The target was the transcription elongation factor GreA, from candidate phyla bacteria.

Target sequence: MMQDKYFVTKDGLKNLKKELKRLKENEKPQAIERVKKAREMGYLDDNPEYEAAREEQSLVEGRIEELEDVIANAKIVEEQKEIKGVISIGSKVKVEIDGKRNVFTIVGSVEADPALGKISHESPVGQALLGLKAGDTIKVKLPGGEFKYKILEIV

Starting nanobody, numbered sequentially along the chain: QVQLVESGGGMVQPGGSLRLSCAASGFTFSNFGMSWVRRAPGKGPEWVSTIRPIAANTYYADSVKGRFTISRDNAKNTLYLQMNSLKPEDTALYYCARLSLLLYGLLGFSHWGQGTQVTVSS

Predicted complex (target, then binder):
């Protein structure tokens, strides 16, 4: 299937539910208020602040919509090292990017959190890393450039 | 159920033009950024272009900048890619993809269409 199942860890699901609650209780009301205030400040068809506020409301509502779908259709999986020495879903890897060392964990598509180093296995970076071994080097093309990843260690 | 259906592919000579369309259903189209991704024979996916939901800011890979134009019609739930000055290197299966907002800060896609083939050869 083009669309995979939503595979998440037990802790991942708890975090998704917490994020959904935060979006519904905090972010959505704030986005609605910003749209309201921007509308009061100008005309609708020549109001850049209104258009920007509408964009942010749209993105918040989209994130809520996506999270609701994921939570409703999630399948719980255990983190496991399936094949020793090869990057797979659940692997924690040390990498070098442009001379700087980072630690990433390859996770299910909906558990991704770049701020915590959790990279979706379906993302460009995740796809490029799957199947590699310590010592491998790969170039990943992303918006804004091409980045060289060197696999230092699979933890 | 999210569905993305691409159309408009075909065979063209180098220098020719094509316009791809993607019909979206099963989700609130205007809430999501959309992208075109292509897969050349024997190669992995390559990001082509992205468009934001409302403000309609556009972004392009260097290999297509100035030749391709992404656009959307939120009233018709349709994404477009106008491809001009086509080169043999543009030969690929072109996918319409919905950006995942769960991967904020990274370009991840939640759903993909089946793709439409573009072949550029003399």
């Amino acid at each position: 299937m083009m669309q995979d199942k939503y595979f998440v860890t037990k802790d991942g699901l708890k975090n998704l539910k917490k994020e959904l609650k935060r979006l519904k209780e905090n972010e959505k009301p704030q986005a609605i208020e910003r749209v309201k205030k921007a509308r009061e400040m100008g005309y609708l068809d020549d109001n850049p602040e209104y258009e920007a506020a509408r964009e942010e409301q749209s993105l918040v509502e989209g994130r809520i919509e996506e999270l609701e779908d994921v939570i409703a259709n999630a399948k719980i999986v255990e983190e496991q090292k399936e094949i020793k020495g090869v990057i797979s879903i659940g692997s924690k890897v040390k990498v070098e990017i442009d001379g700087k060392r980072n630690v990433f964990t390859i996770v299910g598509s909906v558990e991704a959190d770049p701020a915590l180093g959790k990279i979706s296995h379906e993302s460009p970076v995740g796809q490029a890393l799957l199947g590699l071994k310590a010592g491998d080097t790969i170039k990943v093309k992303l918006p804004g450039g091409e980045f060289k990843y060197k696999i230092l260690e699979i933890v | 159920q999210v569905q993305l259906v691409e159309s408009g592919g075909g065979m063209v000579q180098p220098g020719g033009s094509l316009r791809l369309s993607c019909a979206a259903s099963g989700f609130t189209f205007s809430n999501f950024g959309m992208s075109w991704v292509r897969r050349a024979p024997g190669k992995g996916p390559e990001w082509v272009s992205t468009i934001r939901p409302i403000a309609a800011n556009t972004y392009y890979a260097d290999s297509v900048k100035g030749r391709f134009t992404i656009s959307r019609d939120n009233a018709k739930n349709t994404l477009y890619l106008q491809m001009n000055s086509l080169k043999p290197e543009d030969t690929a299966l072109y996918y319409c993809a919905r950006l995942s907002l769960l991967l904020y800060g990274l370009l991840g896609f939640s759903h993909w269409g089946q793709g439409t083939q573009v072949t550029v050869s003399s």

All structures and binding changes described here are computed predictions, not experimental observations.

## Variant 1: positions 102 and 104

The variant changing Leu102 to Ile and Tyr104 to Arg in CDR3 showed improved predicted binding and became the template. Ile102 kept leucine's contacts with target Glu66 and Leu67 but lost Arg63 and Val70, while Arg104 only brushed the target loop around Asp113. Binder Leu103 newly reached target Val110, which may have helped, though neither change could be credited alone.

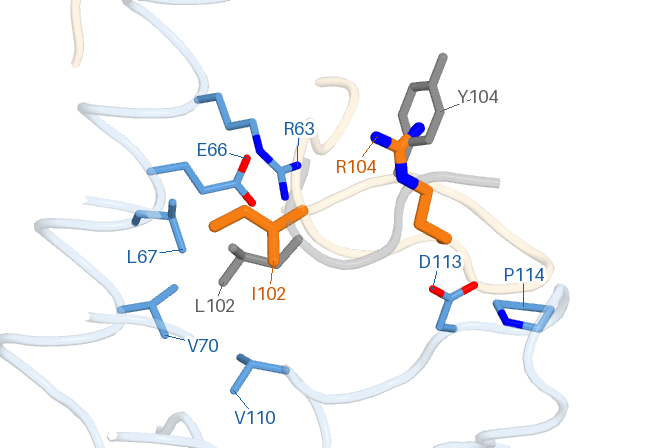
Leu102 to Ile and Tyr104 to Arg, with old side chains gray, new ones orange, and target residues including Glu66, Leu67 and Asp113 blue. Here and below, any dashes link polar atoms that lie close in one sampled model; the discussion ignores those that don't recur across predictions.

## Variant 2: positions 27, 55 and 106

Changing Phe27 to Met, Ala55 to Val and Leu106 to Thr left the nanobody a stronger predicted binder, and all three joined the template. Val55 kept alanine's backbone hydrogen bond to target Glu55 and added packing against it, a plausible source of the gain. Met27 and Thr106 were peripheral, and binder Phe32 lost contact with target Glu66.

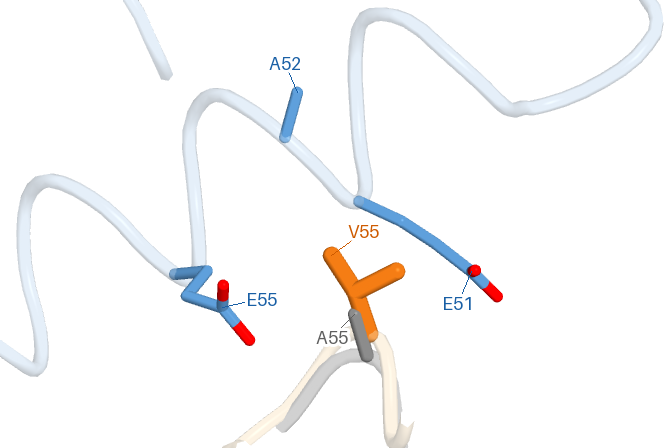
Ala55 to Val beside target Glu51, Ala52 and Glu55.

## Variant 3: positions 101 and 104

The sequence containing Leu101 to Thr and Arg104 to Asn was predicted to bind more loosely, so the template stood. Thr101 added a hydrogen bond to target Glu66 but lost Leu59 and the backbone bond to Arg63, apparently a poor trade. In the template, Arg104 had settled against target Asp113, despite the like charge of target Arg63 nearby; Asn104 only skimmed that loop.

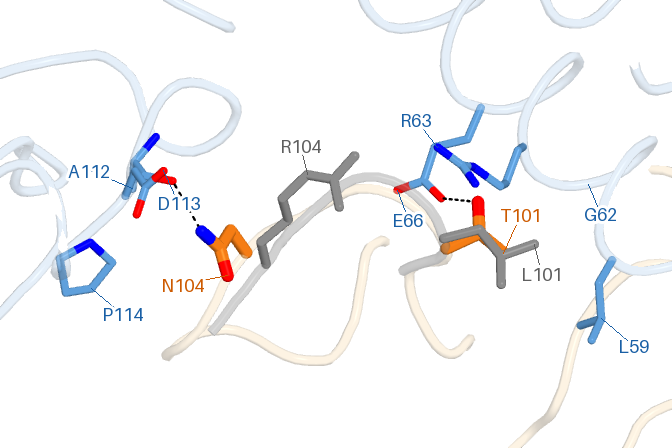
Leu101 to Thr and Arg104 to Asn with target Leu59, Arg63, Glu66 and Asp113.

## Variant 4: positions 100, 101 and 103

The Ser100 to Asn, Leu101 to Phe and Leu103 to Phe variant showed greatly reduced predicted binding and was dropped. The phenylalanines kept the leucines' packing partners, and binder Trp112 gained target Met2. However, Asn100 lost serine's hydrogen bond to target Glu66, and Phe101 lost the backbone bond to target Arg63. Extra bulk seemingly could not replace those polar links.

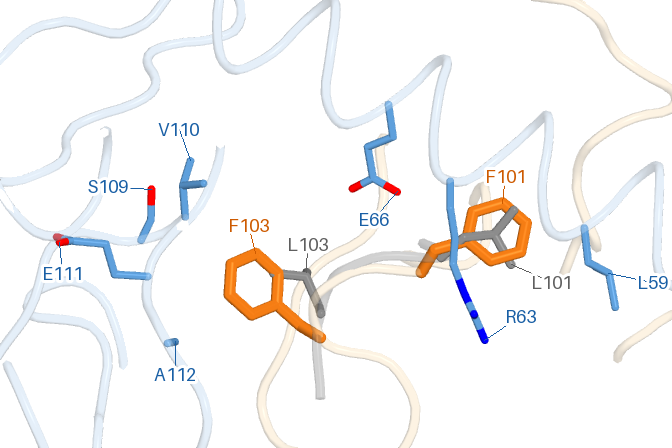
Leu101 to Phe and Leu103 to Phe with target Leu59, Arg63, Ser109 and Val110.

## Variant 5: positions 54, 105 and 111

Changing Ile54 to Asp, Gly105 to Phe and His111 to Val made a far weaker predicted binder than the template, with no reliable placement on the target. Gly105 and His111 had been marginal, but Ile54 had rested against target Arg54, Glu55 and Ser58. An aspartate there may have sacrificed packing while repelling that glutamate.

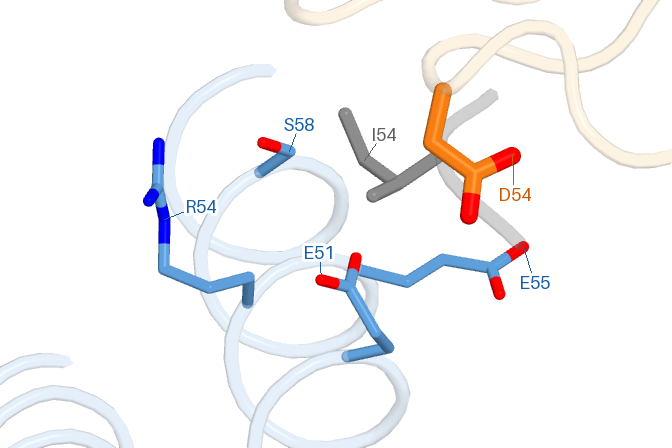
Ile54 to Asp with target Arg54, Glu55 and Ser58.

## Variant 6: positions 28, 31 and 103

The sequence containing Thr28 to Asn, Asn31 to Arg and Leu103 to Ser was predicted to bind far more loosely than the template, and its pose was uncertain. Thr28 and Asn31 had both hydrogen-bonded to target Glu65, and Leu103 had covered target Ser109 and Val110. Arginine may have been too long for asparagine's close fit, despite the acidic surroundings, while serine offered little nonpolar surface.

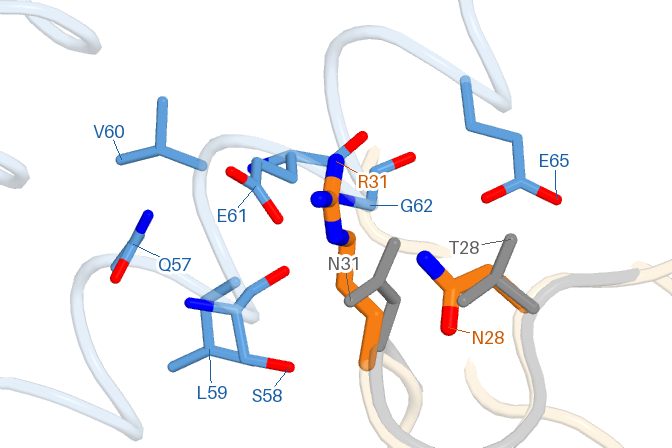
Thr28 to Asn and Asn31 to Arg, laid onto the template's pose, with target Ser58, Glu61 and Glu65.

## Variant 7: positions 52, 100 and 101

The Arg52 to Leu, Ser100 to Met and Leu101 to Tyr variant showed much poorer predicted binding than the template and could not be placed with confidence. Leucine could not supply Arg52's salt bridge to target Glu55, nor methionine Ser100's hydrogen bond to target Glu66. Either loss might have mattered, as might the larger ring at binder position 101.

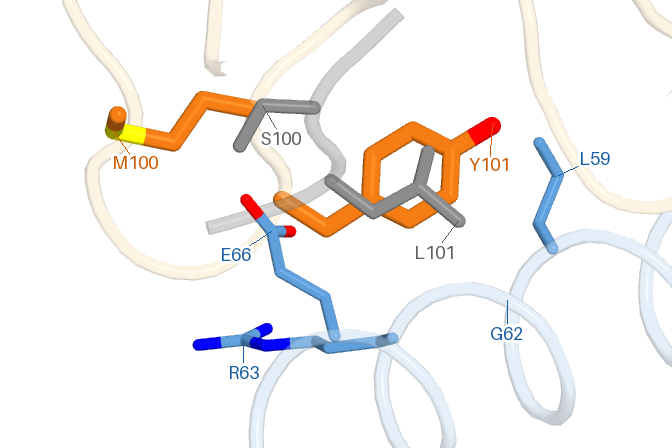
Ser100 to Met and Leu101 to Tyr with target Leu59, Arg63 and Glu66.

## Variant 8: positions 52, 101 and 102

Changing Arg52 to Phe, Leu101 to Ala and Ile102 to Glu left a much weaker predicted binder than the template, without a trustworthy pose. The changes removed the charge that had paired with target Glu55, trimmed a central hydrophobic side chain, and put an acid where isoleucine had met target Glu66, Leu67 and Val70. Each was plausibly costly.

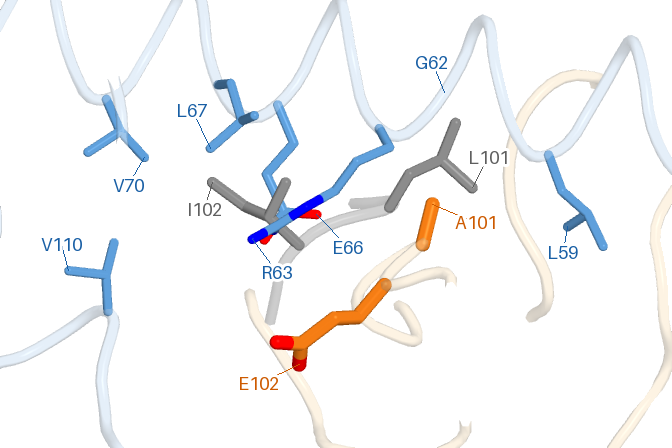
Leu101 to Ala and Ile102 to Glu with target Leu59, Glu66, Leu67 and Val70.

## Variant 9: positions 32, 106 and 110

The sequence containing Phe32 to His, Thr106 to Trp and Ser110 to Tyr was expected to bind far more loosely than the template, and no convincing complex emerged. Phe32 had lain against target Gly62 and Glu65, where the more polar histidine may have fitted less well. Thr106 and Ser110 had hardly engaged the target, so their contacts explained little.

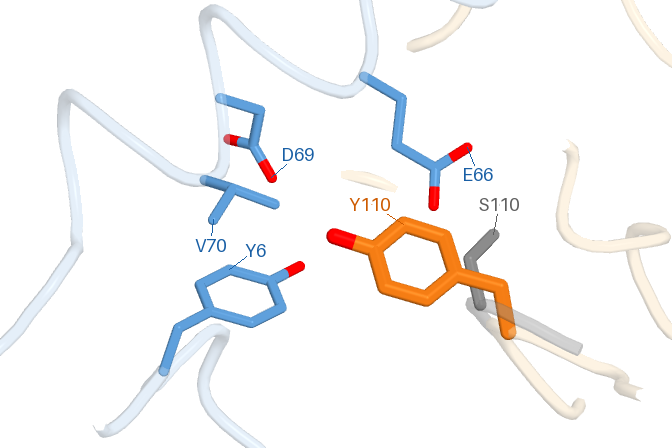
Ser110 to Tyr, laid onto the template's pose, with target Tyr6, Glu66, Asp69 and Val70.

## Variant 10: positions 54, 101 and 104

The Ile54 to Asn, Leu101 to Ala and Arg104 to Tyr variant showed reduced predicted binding and was not kept. In a shifted pose, Asn54 lost target Arg54 and Ser58, Tyr104 left target Asp113, and Ala101 lost target Leu59 while retaining its backbone bonds. A new hydrogen bond from binder Asn57 to target Glu55 apparently did not compensate, with binder Asn31 and Val55 also losing hydrogen bonding.

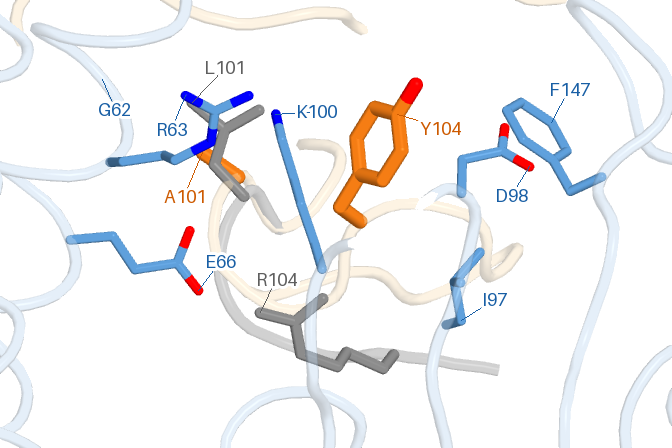
Leu101 to Ala and Arg104 to Tyr, the template laid onto the new pose, with target Arg63, Glu66, Asp98 and Phe147.

## Variant 11: positions 55 and 101

Changing Val55 to Trp and Leu101 to Tyr produced a weaker predicted binder, leaving the template in place. Trp55 kept its backbone bond to target Glu55 but leaned on target Glu51 instead. Tyr101, like phenylalanine earlier, preserved leucine's packing partners yet lost the backbone bond to target Arg63, suggesting that a ring here nudged the main chain aside.

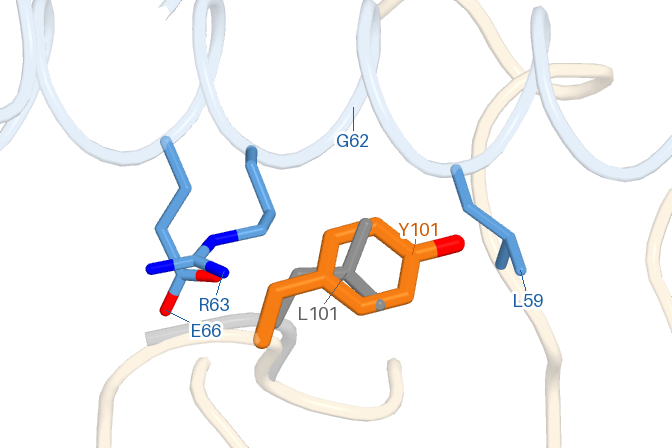
Leu101 to Tyr with target Leu59, Gly62, Arg63 and Glu66.

## Variant 12: positions 54 and 102

The sequence containing Ile54 to Asn and Ile102 to Gly was modelled as binding far more loosely than the template. Asn54 again held only target Glu55, and Gly102 gave up target Glu66, Leu67 and Val70. The pose shifted, loosening CDR1 contacts while forming hydrogen bonds elsewhere. Stripping hydrophobic packing from two loops together probably outweighed those additions.

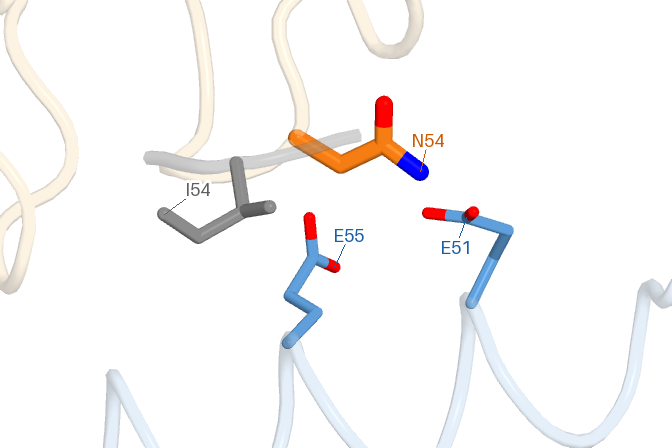
Ile54 to Asn, the template laid onto the new pose, with target Glu51 and Glu55.

## Variant 13: positions 32, 55 and 98

The Phe32 to Leu, Val55 to Ile and Arg98 to Lys variant showed sharply lower predicted binding than the template, with no dependable pose. These were conservative changes, and Arg98 had only grazed target Glu66. Losing the flat ring over target Gly62 may have contributed, but the old contacts did not explain so large a drop.

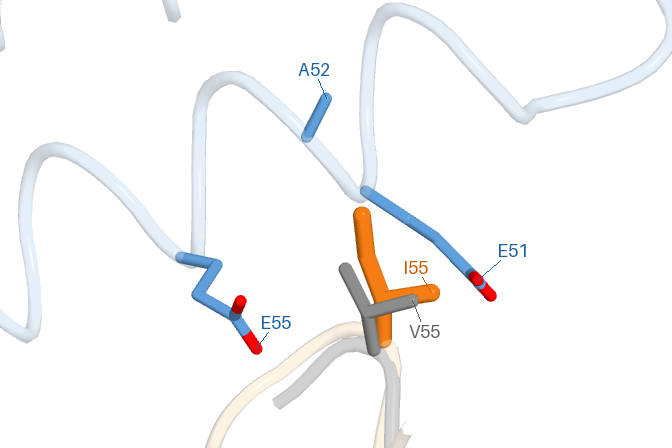
Val55 to Ile, laid onto the template's pose, with target Glu51, Ala52 and Glu55.

## Variant 14: positions 55, 102 and 108

Changing Val55 to Ala, Ile102 to Phe and Gly108 to Lys left a weaker predicted binder than the template. Phe102 kept isoleucine's partners and added target Leu16 and Val110, while position 108 stayed clear of the target. Ala55 lost the packing against target Glu55, consistent with valine having helped, although this variant did not isolate it.

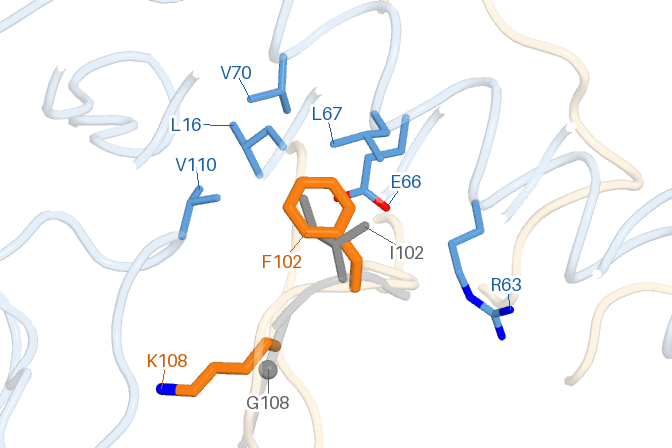
Ile102 to Phe and Gly108 to Lys with target Leu16, Leu67, Val70 and Val110.

## Variant 15: positions 53, 101 and 102

The sequence containing Pro53 to Gln, Leu101 to Gln and Ile102 to Pro was predicted to bind much more loosely than the template. The pose moved, neither glutamine retained target Leu59, and Pro102 made no lasting contact. Gln101 also lost the backbone bond to target Arg63. Gln53's new hydrogen bond to target Ser58 seemed small compensation.

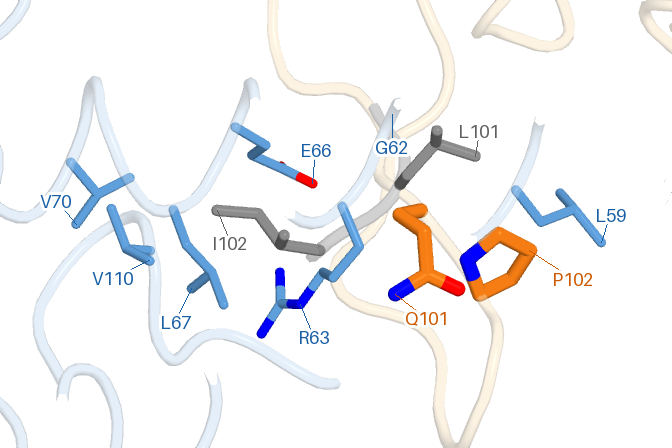
Leu101 to Gln and Ile102 to Pro with target Leu59, Arg63, Leu67 and Val70.

## Variant 16: positions 101, 102 and 110

The Leu101 to Pro, Ile102 to Phe and Ser110 to Thr variant showed greatly reduced predicted binding against the template. Pro101 lost the backbone bonds to target Arg63 and Glu66, plausibly because proline lacks an amide hydrogen and constrains the loop, and touched only target Arg63. In the shifted pose, Phe102 exchanged target Val70 for Arg63, while Thr110 stayed marginal.

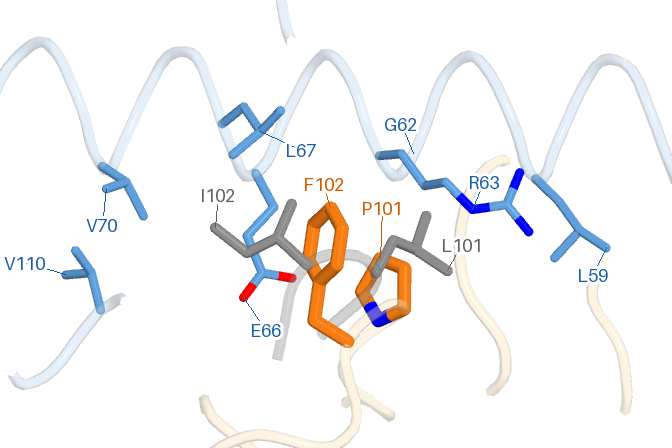
Leu101 to Pro and Ile102 to Phe with target Arg63, Glu66, Leu67 and Val70.

## What the predictions favored

The best design was variant 2, carrying Phe27 to Met, Ala55 to Val, Leu102 to Ile, Tyr104 to Arg and Leu106 to Thr. It was predicted to bind better than the starting nanobody, with moderate confidence in its interface.

Final sequence: QVQLVESGGGMVQPGGSLRLSCAASGMTFSNFGMSWVRRAPGKGPEWVSTIRPIVANTYYADSVKGRFTISRDNAKNTLYLQMNSLKPEDTALYYCARLSLILRGTLGFSHWGQGTQVTVSS

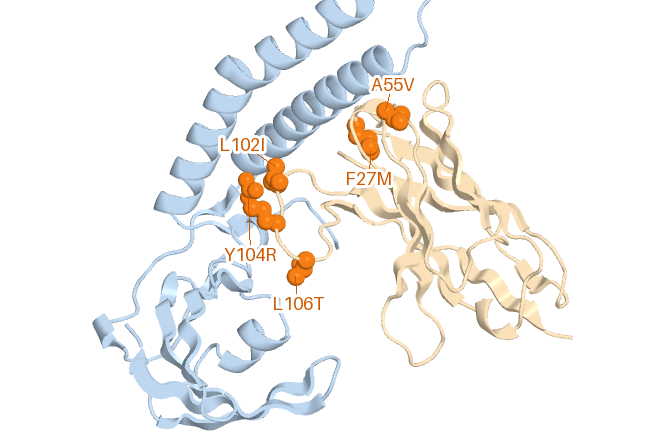
The final complex, with the target pale blue, the binder pale orange, and side chains differing from the start as orange spheres.

Since changes always came in groups, preferences at single positions remained inferences. The predictions favored a binder lying along the target's acidic helix with a partner for each of its key glutamates: positively charged Arg52 for target Glu55, compact polar Thr28 and Asn31 for target Glu65, and the small hydroxyl of Ser100 for target Glu66.

Around these, they favored nonpolar binder side chains: Phe32 over target Gly62, Pro53, Ile54 and Val55 around target Glu55, Ile102 against target Leu67 and Val70, and Leu103 against target Val110. At binder position 101, only leucine was modelled as both reaching target Leu59 and keeping the backbone bonds to target Arg63 and Glu66.

The predictions disfavored combinations that put rings or proline at binder position 101, made positions 54 or 102 acidic, removed their hydrophobic bulk, or replaced the glutamates' partners. They favored modest aliphatic changes that refined the packing and left those polar links intact.